# Reading a Designed Minibinder Interface on a DUF1376 Protein

The target is a DUF1376 domain-containing protein from Bartonella grahamii.

Target sequence: MSGTDKMISEQRGGYITLLVCMYDKKAPIKEDFQTLARVCHCSQKKFAAIVEYLTQNNKLLQTDKGLWNARVEKELKEATWHKHREDKENVQ

Starting binder, 90 residues: VSKNLTSAEKFDILTEETPKAFLDYYKGKISKKEKKKKLKKIGYKAVKVLIKLMKEEGKYSKKEIEAHGNNILSLFPVFKEPYVKKVLKQ

Modelled complex:
């Protein structure tokens, strides 16, 4: 019996949760596994395993400032650049 | 045409829709209110699909499934910033 079935639903729940947090905050998520595991309704051990899985599959980055995602960073920078450019054009 | 998507596939589609709501808001294409409405709609659908996926896995009691669904729903709407801020700052 593998943990894959258990990780399928809990991994997906954890991933969408972390994505929402990262996009909303526009910054990395502090690695407070006690709090994050509580939010995701799983043990700290399970949450750590979810983070490890997501990291190994390039869906998550662990940084000094917390949990992050390369795609999130790229897309937020592109959205910010688009807004900044429009503001500059309106100064005229 | 196709409504034969697995629960996992349905959930992954909803996951991919989530960034669009935030990015459209940050680009100025939609209001904060419209972002909240889109995210709430995505969240309700995502909870329903996750519950079905957990039932299909067959490892969870009804109480456990309900708890996971309620926890996900509390994160949608994301506009409850004090809750998210408390989680992220502690």
């Amino acid at each position: 019996m593998s943990g894959t079935d258990k990780m399928i639903s809990e991994q997906r729940g954890g991933y969408i949760t972390l994505l929402v947090c990262m996009y909303d905050k526009k910054a990395p998520i502090k690695e407070d596994f006690q709090t994050l595991a509580r939010v995701c309704h799983c043990s700290q051990k399970k949450f750590a395993a979810i983070v490890e899985y997501l990291t190994q599959n390039n869906k998550l980055l662990q940084t000094d400032k917390g949990l992050w995602n390369a795609r999130v960073e790229k897309e937020l920078k592109e959205a910010t650049w688009h807004k900044h450019r429009e503001d500059k054009e309106n100064v005229q | 045409v196709s409504k034969n998507l697995t629960s996992a596939e349905k959930f992954d589609i909803l996951t991919e829709e989530t960034p669009k709501a935030f990015l459209d808001y940050y680009k100025g294409k939609i209001s904060k209110k419209e972002k909240k409405k889109k995210l709430k709609k995505i969240g309700y659908k995502a909870v329903k699909v996750l519950i079905k996926l957990m039932k299909e896995e067959g490892k969870y009691s009804k109480k456990e499934i309900e708890a996971h669904g309620n926890n996900i729903l509390s994160l949608f709407p994301v506009f409850k910033e004090p809750y998210v801020k408390k989680v992220l700052k502690q």

Every structure and every effect on binding described here was computed by a structure prediction model scoring the interface; none was measured.

## Helix 1 beside Y23, D24 and A79

The first design carried T18→S, K27→S, L53→I and E81→N. Relative to the starting design, these mutations made the predicted interaction with the target neither stronger nor weaker. Binder residue 27, on helix 1, touched target A79 as lysine and still did as serine. I53 kept L53's contact with target S9, S18 still grazed V20, and position 81 touched nothing in either form. The swaps probably mattered little because the main contacts survived them. The starting design remained the best design so far.

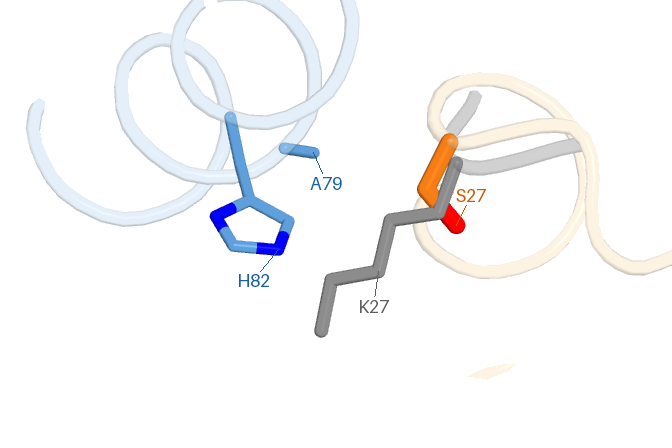
K27→S on the binder, with target residues A79 and H82; the old side chain is gray, the new one orange and the target blue. Throughout, dashed lines are the polar contacts of just the one model drawn; the text goes by what most predictions agree on, which may be fewer bonds.

Next came F22→N, K35→E, A67→Y and F76→Y. My read on this set: probably a large loss in affinity, as modelled. F22 had lain against target V20, Y23 and D24; N22 touched none of them. Y76 lost F76's contact with V20, while Y67 still met H41 and residue 35 had no contact to lose. Nearby, Y26 gave up its hydrogen bond to the backbone of Y23. A small polar asparagine is probably a poor substitute for a large aromatic ring beside V20 and Y23. None of the four was kept.

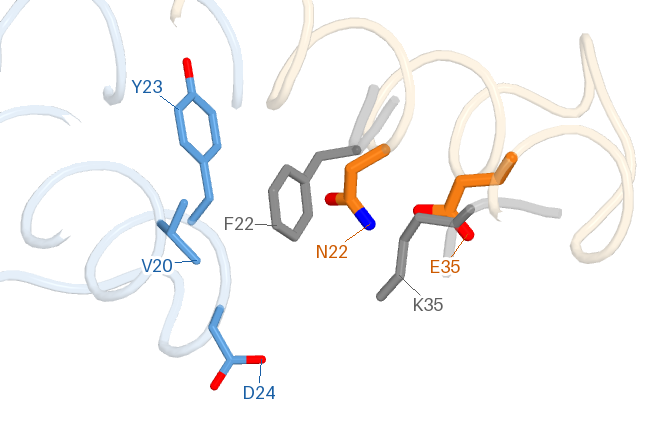
F22→N and K35→E on the binder, with target residues V20, Y23 and D24.

The following design was the mutant P19→Y, K27→Y, N71→R, V87→H; target binding was predicted to be diminished. Three of the new side chains gained contacts: Y19 reached Y15, L19 and R71 as well as Y23, Y27 added E78 and H82 to A79, and R71 of the binder added G13, T17 and C40 to H41. H87, however, lost V87's contacts with T35 and V39 of the target. Polar histidine may suit that spot less well than greasy valine, though the set was never separated. The starting design still led.

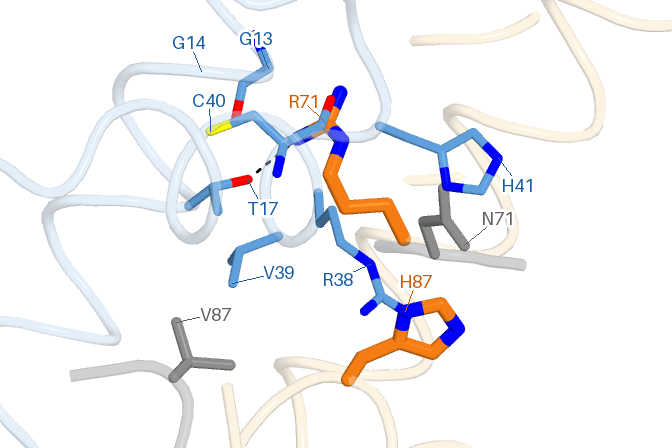
N71→R and V87→H on the binder, with target residues G13, G14, T17, R38, V39, C40 and H41.

## Helices 2 and 3 at S9, E10 and H41

Here the mutations were V47→A, L50→Q, H68→K and I72→L. Relative to the best design so far, they made the predicted interaction with the target stronger. On helix 2, Q50 replaced L50's greasy contact with target S9 by a hydrogen bond to S9's backbone. On helix 3, K68 kept the hydrogen bond to the backbone of H41, added one to C40's, and formed a salt bridge with E10. Residue 47 touched nothing, and L72 only grazed the target. Lysine's positive charge opposite E10 is a plausible contributor, but the four arrived together. All four were carried forward.

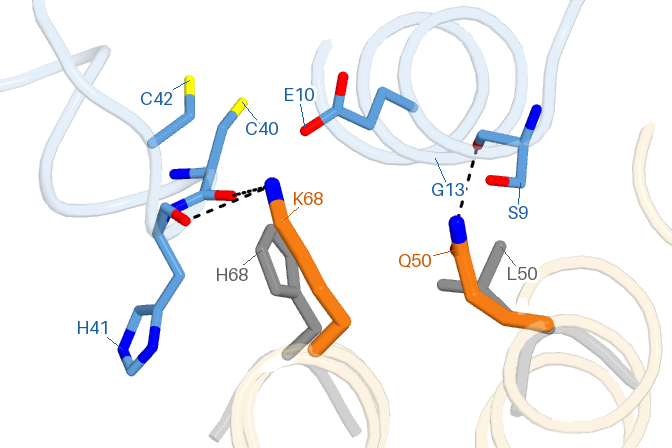
H68→K and L50→Q on the binder, with target residues S9, E10, G13, C40, H41 and C42.

## The middle of helix 1, from Y23 to A79

To that new best design were added E16→I, L23→V, Y26→K and V84→S. My read: probably a loss in predicted affinity. I16 could not keep E16's salt bridge with target R71. V23 held on to E75 but not Y23 or L76. K26 traded Y26's hydrogen bonds to the backbones of Y23 and D24 for contacts with A79 and T80, and S84 lost V84's contact with V39. An uncharged isoleucine cannot pair with R71, which may be part of the cost. The mutations were dropped.

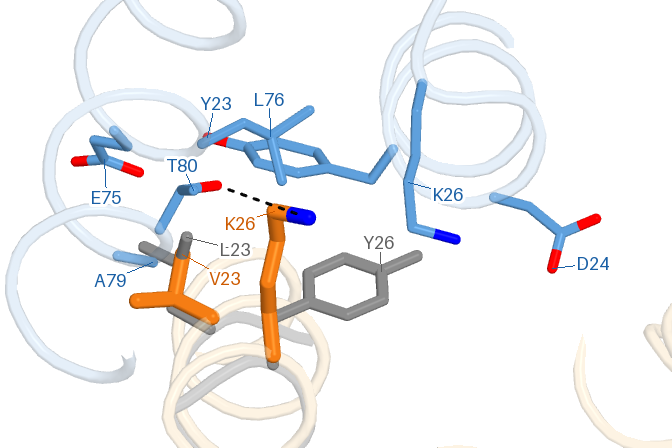
Y26→K and L23→V on the binder, with target residues Y23, D24, K26, E75, L76, A79 and T80.

Then the mutant F22→W, Y26→L, Y60→F, A67→G; target binding was again predicted to be diminished. W22 kept all of F22's contacts, and G67 grazed H41 much as A67 had. L26 still touched K26 of the target but lost L76 and the hydrogen bonds to the backbones of Y23 and D24. F60 lost Y60's hydrogen bond to S9. Both leucine and phenylalanine lack tyrosine's hydroxyl, which probably explains the lost hydrogen bonds. The best design so far did not change.

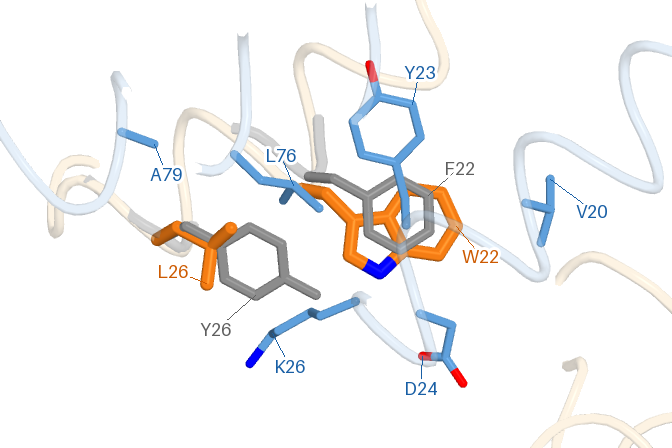
Y26→L and F22→W on the binder, with target residues V20, Y23, D24, K26, L76 and A79.

The next four were P19→F, E57→R, Y60→R and L75→T. Relative to the best design so far, they made the predicted interaction much weaker. Before, P19 had touched Y23, E57 and Y60 had hydrogen-bonded to S9, and L75 had lain against T17 and V20. Afterward the model could not settle on where the binder sat, so there are no new contacts to compare and no single mutation to blame. None was kept.

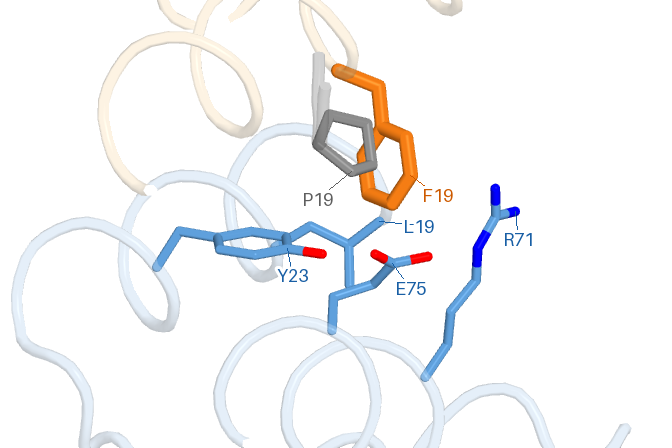
P19→F on the binder, with target residues L19, Y23, R71 and E75.

Another design combined E16→A, L23→F, Y83→L and K86→P. My read is a large probable loss in predicted affinity. F23 kept E75 and gained A79, but lost Y23 and L76. A16 lost the salt bridge with R71, and P86 lost the one with D32 along with its contact to T35. L83 no longer touched T35 or R38. Neither alanine nor proline carries a charge, so two ionic contacts probably went at once. The set was left behind.

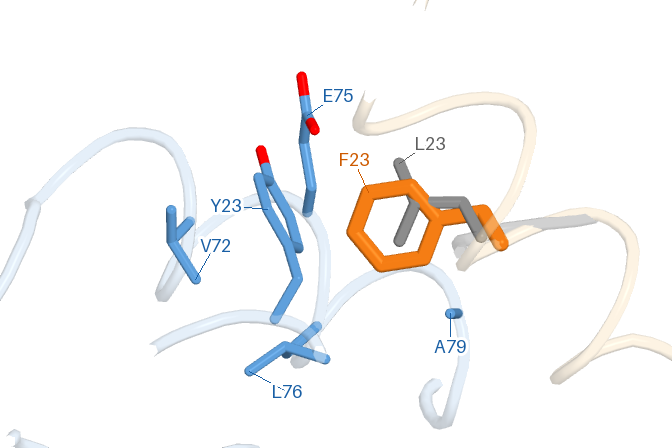
L23→F on the binder, with target residues Y23, V72, E75, L76 and A79.

Next was the mutant S7→N, L23→I, F79→D, Y83→L; target binding was predicted to be preserved. I23 kept Y23, E75 and L76 and added A79. D79 lost F79's contacts with V20 and D24, but neighboring V78 took up both. L83 kept R38 and lost T35, while residue 7 had no contact in either form. Isoleucine is as greasy as leucine and similar in size, which probably helped it fit. With no predicted gain, the best design so far stayed as it was.

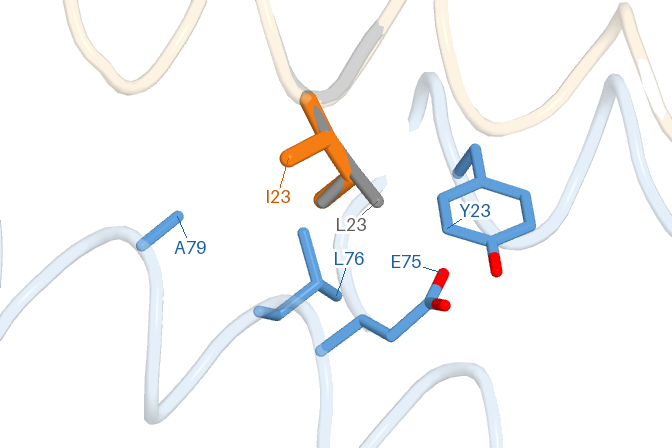
L23→I on the binder, with target residues Y23, E75, L76 and A79.

## The S9 contact and the patch at V20 and V39

The mutations here were L14→T, L53→A, E57→D and L88→Y. Relative to the best design so far, they made the predicted interaction with the target much weaker. E57, on helix 2, had hydrogen-bonded to S9, both side chain and backbone; D57 lost all of that and only grazed D5. A53 lost S9 too, and Y88 lost C21, D24 and K25. T14 grazed I16 as before. Aspartate has the same charge as glutamate but is shorter, so reach probably matters at 57. These mutations were not carried forward.

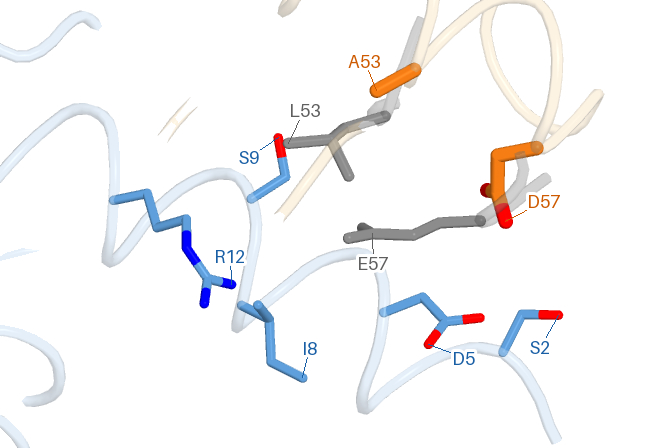
E57→D and L53→A on the binder, with target residues S2, D5, I8, S9 and R12.

Next came T18→W, L53→T, L75→F and V84→F. My read: probably a large loss in affinity, by the model's reckoning. W18 gained firm contacts with V20 and Y23, and F84 exchanged V39 for V20, C21 and D24. F75 gave up V20 for V39, and T53 only grazed S9. Elsewhere, D12 lost its salt bridge with target R12, T15 lost Y15, and F22 lost V20. Three larger side chains may have displaced their neighbors. The best design so far held its place.

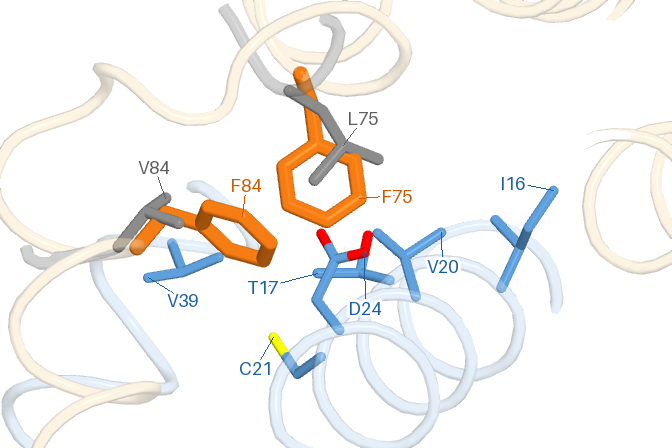
V84→F and L75→F on the binder, with target residues I16, T17, V20, C21, D24 and V39.

## Helix 3 at T17, V39 and H41

Then the mutant T15→I, A67→E, N71→Q, L75→V; target binding was predicted to be enhanced. Q71 kept N71's hydrogen bond to the backbone of V39 and its contact with H41, while adding a hydrogen bond to T17 and contact with C40. I15 touched I16 as well as Y15, E67 met H41 more firmly, and V75 kept T17 and V20. E81 also gained a hydrogen bond to H41. Glutamine's extra length probably let it reach more of the target than asparagine, though its share of the gain is unknown. All four joined the best design so far.

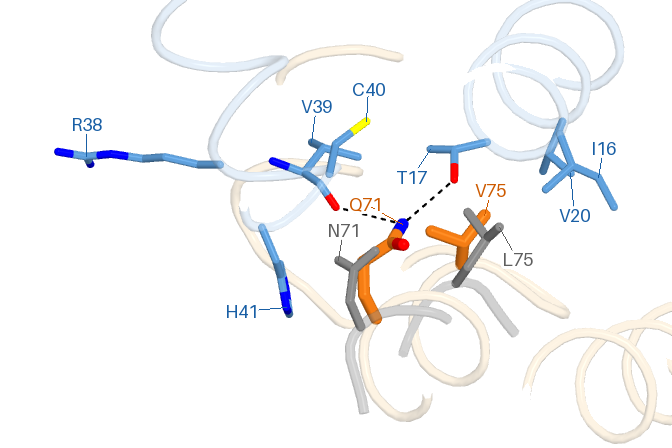
N71→Q and L75→V on the binder, with target residues I16, T17, V20, R38, V39, C40 and H41.

Two of those positions were then reversed, in a design with E67→K, Q71→N, V75→L and Y83→G. Relative to the best design so far, the predicted interaction became weaker. N71 kept only H41, losing the hydrogen bonds to T17 and V39's backbone. K67 lost H41, and L75 exchanged V20 for V39. On helix 4, G83 lost Y83's hydrogen bond to R38 and only grazed T35. Glycine has no side chain to replace tyrosine's contacts, a likely part of the loss. The previous residues were retained.

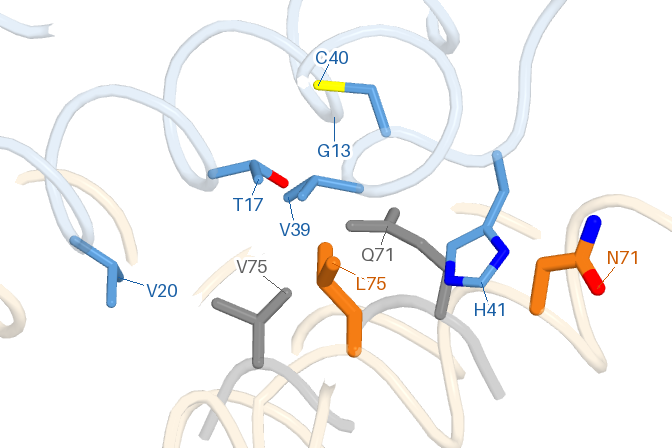
Q71→N and V75→L on the binder, with target residues G13, T17, V20, V39, C40 and H41.

## Helix 1 again, at L76 and A79

This design carried A8→P, L23→H, V75→I and Y83→R. My read: a large probable loss in predicted affinity. H23 kept E75 but lost Y23 and L76, and R83 lost both T35 and R38. I75 held T17 and V20, and P8 grazed R12 as A8 had. An arginine facing target R38 puts like charges together, which probably disfavors that contact. The best design so far was unchanged.

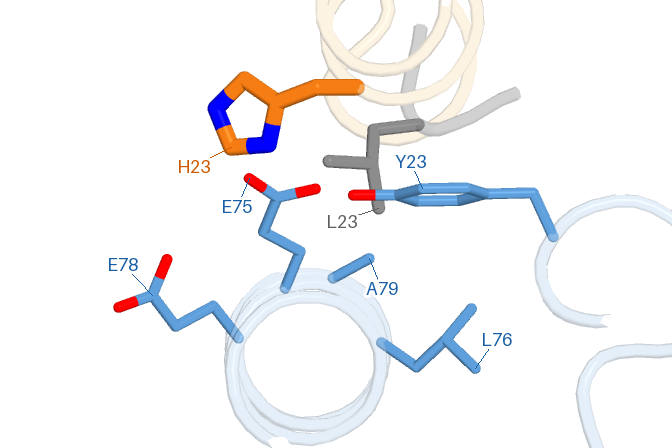
L23→H on the binder, with target residues Y23, E75, L76, E78 and A79.

Next, the mutant Y26→W, K27→M, A46→G, L72→F; target binding was predicted to be strongly diminished. W26 touched more residues than Y26 had, adding E75 and A79, but lost the hydrogen bond to Y23's backbone. M27 kept A79 and H82, F72 gained I16, and G46 lost a slight contact there. Meanwhile F22 lost V20, and L23 lost Y23 and L76. The bulkier tryptophan may have crowded L23. None of these mutations was kept.

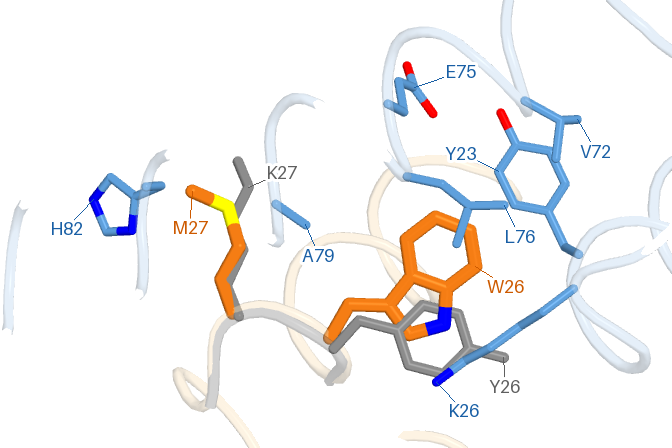
Y26→W and K27→M on the binder, with target residues Y23, K26, V72, E75, L76, A79 and H82.

## Helix 3 with helix 4, at C40, H41 and R38

The mutations were K59→A, K68→H, Q71→N and Y83→F. Relative to the best design so far, they made the predicted interaction with the target weaker. H68 touched E10 but lost K68's hydrogen bonds to the backbones of C40 and H41. N71 hydrogen-bonded to H41 but lost T17 and V39. F83 kept contact with R38 without the hydrogen bond, and A59 lost a faint touch on I8. Phenylalanine has no hydroxyl, which probably accounts for the missing bond to R38. The four were set aside.

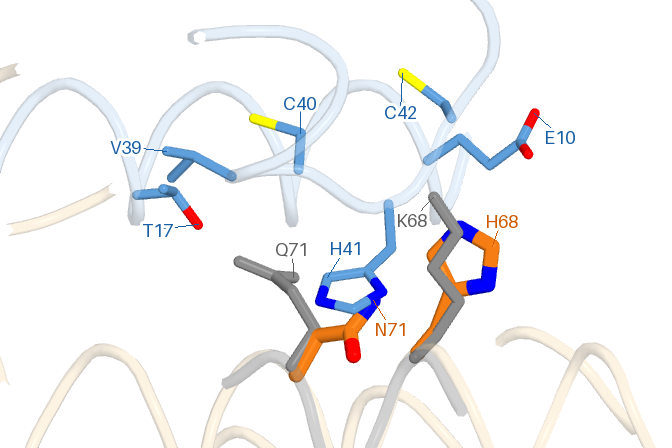
Q71→N and K68→H on the binder, with target residues E10, T17, V39, C40, H41 and C42.

Another design had E57→Y, Q71→M, Y83→K and V84→T. My read: probably a large loss in predicted affinity. M71 still touched T17, C40 and H41, and added G13, but lost the hydrogen bonds to T17 and the backbone of V39. Y57 left I8 and S9 for D5 and K6. K83 lost T35 and R38, and T84 lost V39. Methionine offers grease where glutamine's amide had bonded, a probable mismatch at 71. The best design so far stood.

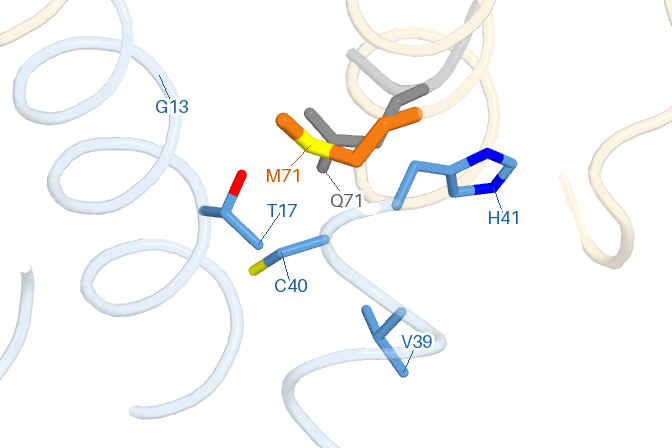
Q71→M on the binder, with target residues G13, T17, V39, C40 and H41.

## Both ends of the interface, from R12 to D32

Then the mutant D12→T, F22→W, Y26→E, L53→I; target binding was predicted to be strongly diminished. T12 gained a hydrogen bond to T4 but lost D12's salt bridge with R12. E26 made a salt bridge with K26 while losing L76 and the hydrogen bond to Y23's backbone. W22 kept its contacts and added a hydrogen bond to D24, and I53 kept S9. Threonine has no charge to pair with R12, a likely part of the cost. Nothing was carried forward.

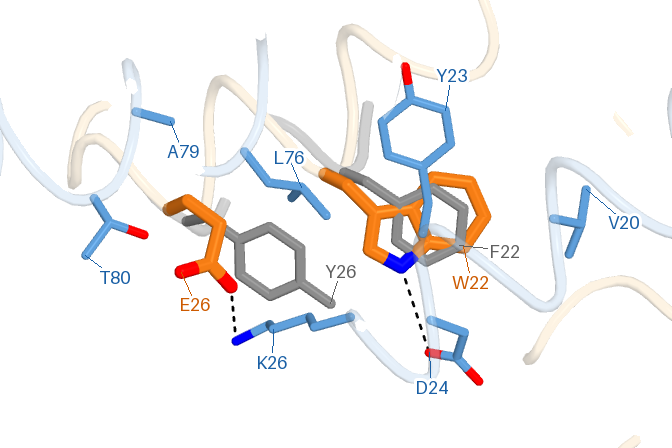
Y26→E and F22→W on the binder, with target residues V20, Y23, D24, K26, L76, A79 and T80.

Finally, L72→I, K86→L, L88→T and Q90→E were tried. Relative to the best design so far, they made the predicted interaction weaker. L86 lost K86's salt bridge with D32 and its hydrogen bond to T35. T88 kept C21 but exchanged D24 for K25. E90 lost contact with K30 and the hydrogen bond from its own backbone to K25, while I72 pressed closer to G13. Leucine cannot replace lysine's charge opposite D32, which probably contributed. The four were not adopted.

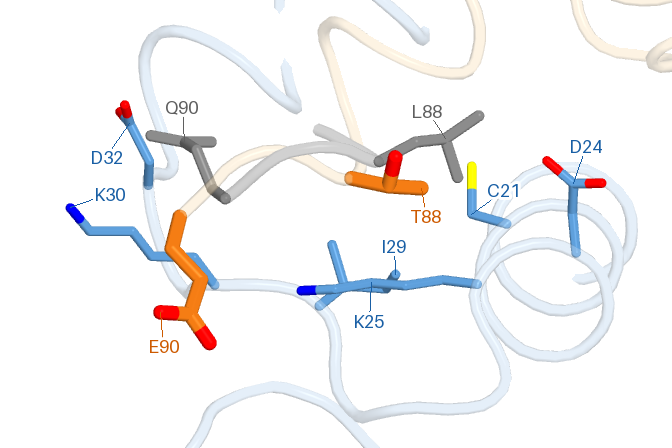
L88→T and Q90→E on the binder, with target residues C21, D24, K25, I29, K30 and D32.

The overall best was therefore the starting design plus V47→A, L50→Q, H68→K, I72→L, T15→I, A67→E, N71→Q and L75→V. Its predicted binding was far stronger than the start's.

Final binder sequence: VSKNLTSAEKFDILIEETPKAFLDYYKGKISKKEKKKKLKKIGYKAAKVQIKLMKEEGKYSKKEIEEKGNQLLSVFPVFKEPYVKKVLKQ

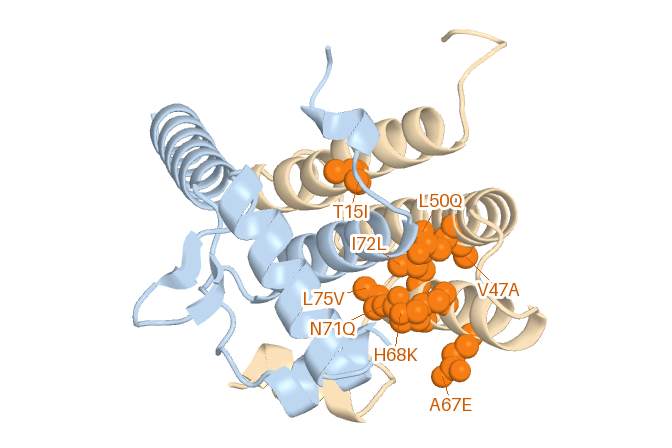
The whole final complex, with the target pale blue, the binder pale orange and the side chains that differ from the start as orange spheres.

## What this target wants from a binder

The predictions favor a greasy, aromatic face on helix 1. F22 covers V20, Y23 and D24; asparagine lost all three, while tryptophan kept them but appeared only in weaker designs. Position 23 wants leucine or isoleucine against Y23, E75 and L76; valine, phenylalanine and histidine each lost part of that contact. Y26 is best left as tyrosine, since lysine, leucine, tryptophan and glutamate all came with predicted losses.

Charges should oppose the target's: D12 toward R12, E16 toward R71, and K86 toward D32. On helix 2, E57 should stay, because arginine, aspartate and tyrosine all came with large predicted losses. On helix 3, polar side chains that reach C40 and H41 are favored, notably K68 and Q71, with a small greasy valine at 75.

On helix 4, keep V84 and V87 greasy, and avoid a positive charge at 83, near R38. Tyrosine is the safer choice there, though leucine was tolerated once. Most of these mutations were tested in groups, so each preference is a lead to test singly, not a settled rule.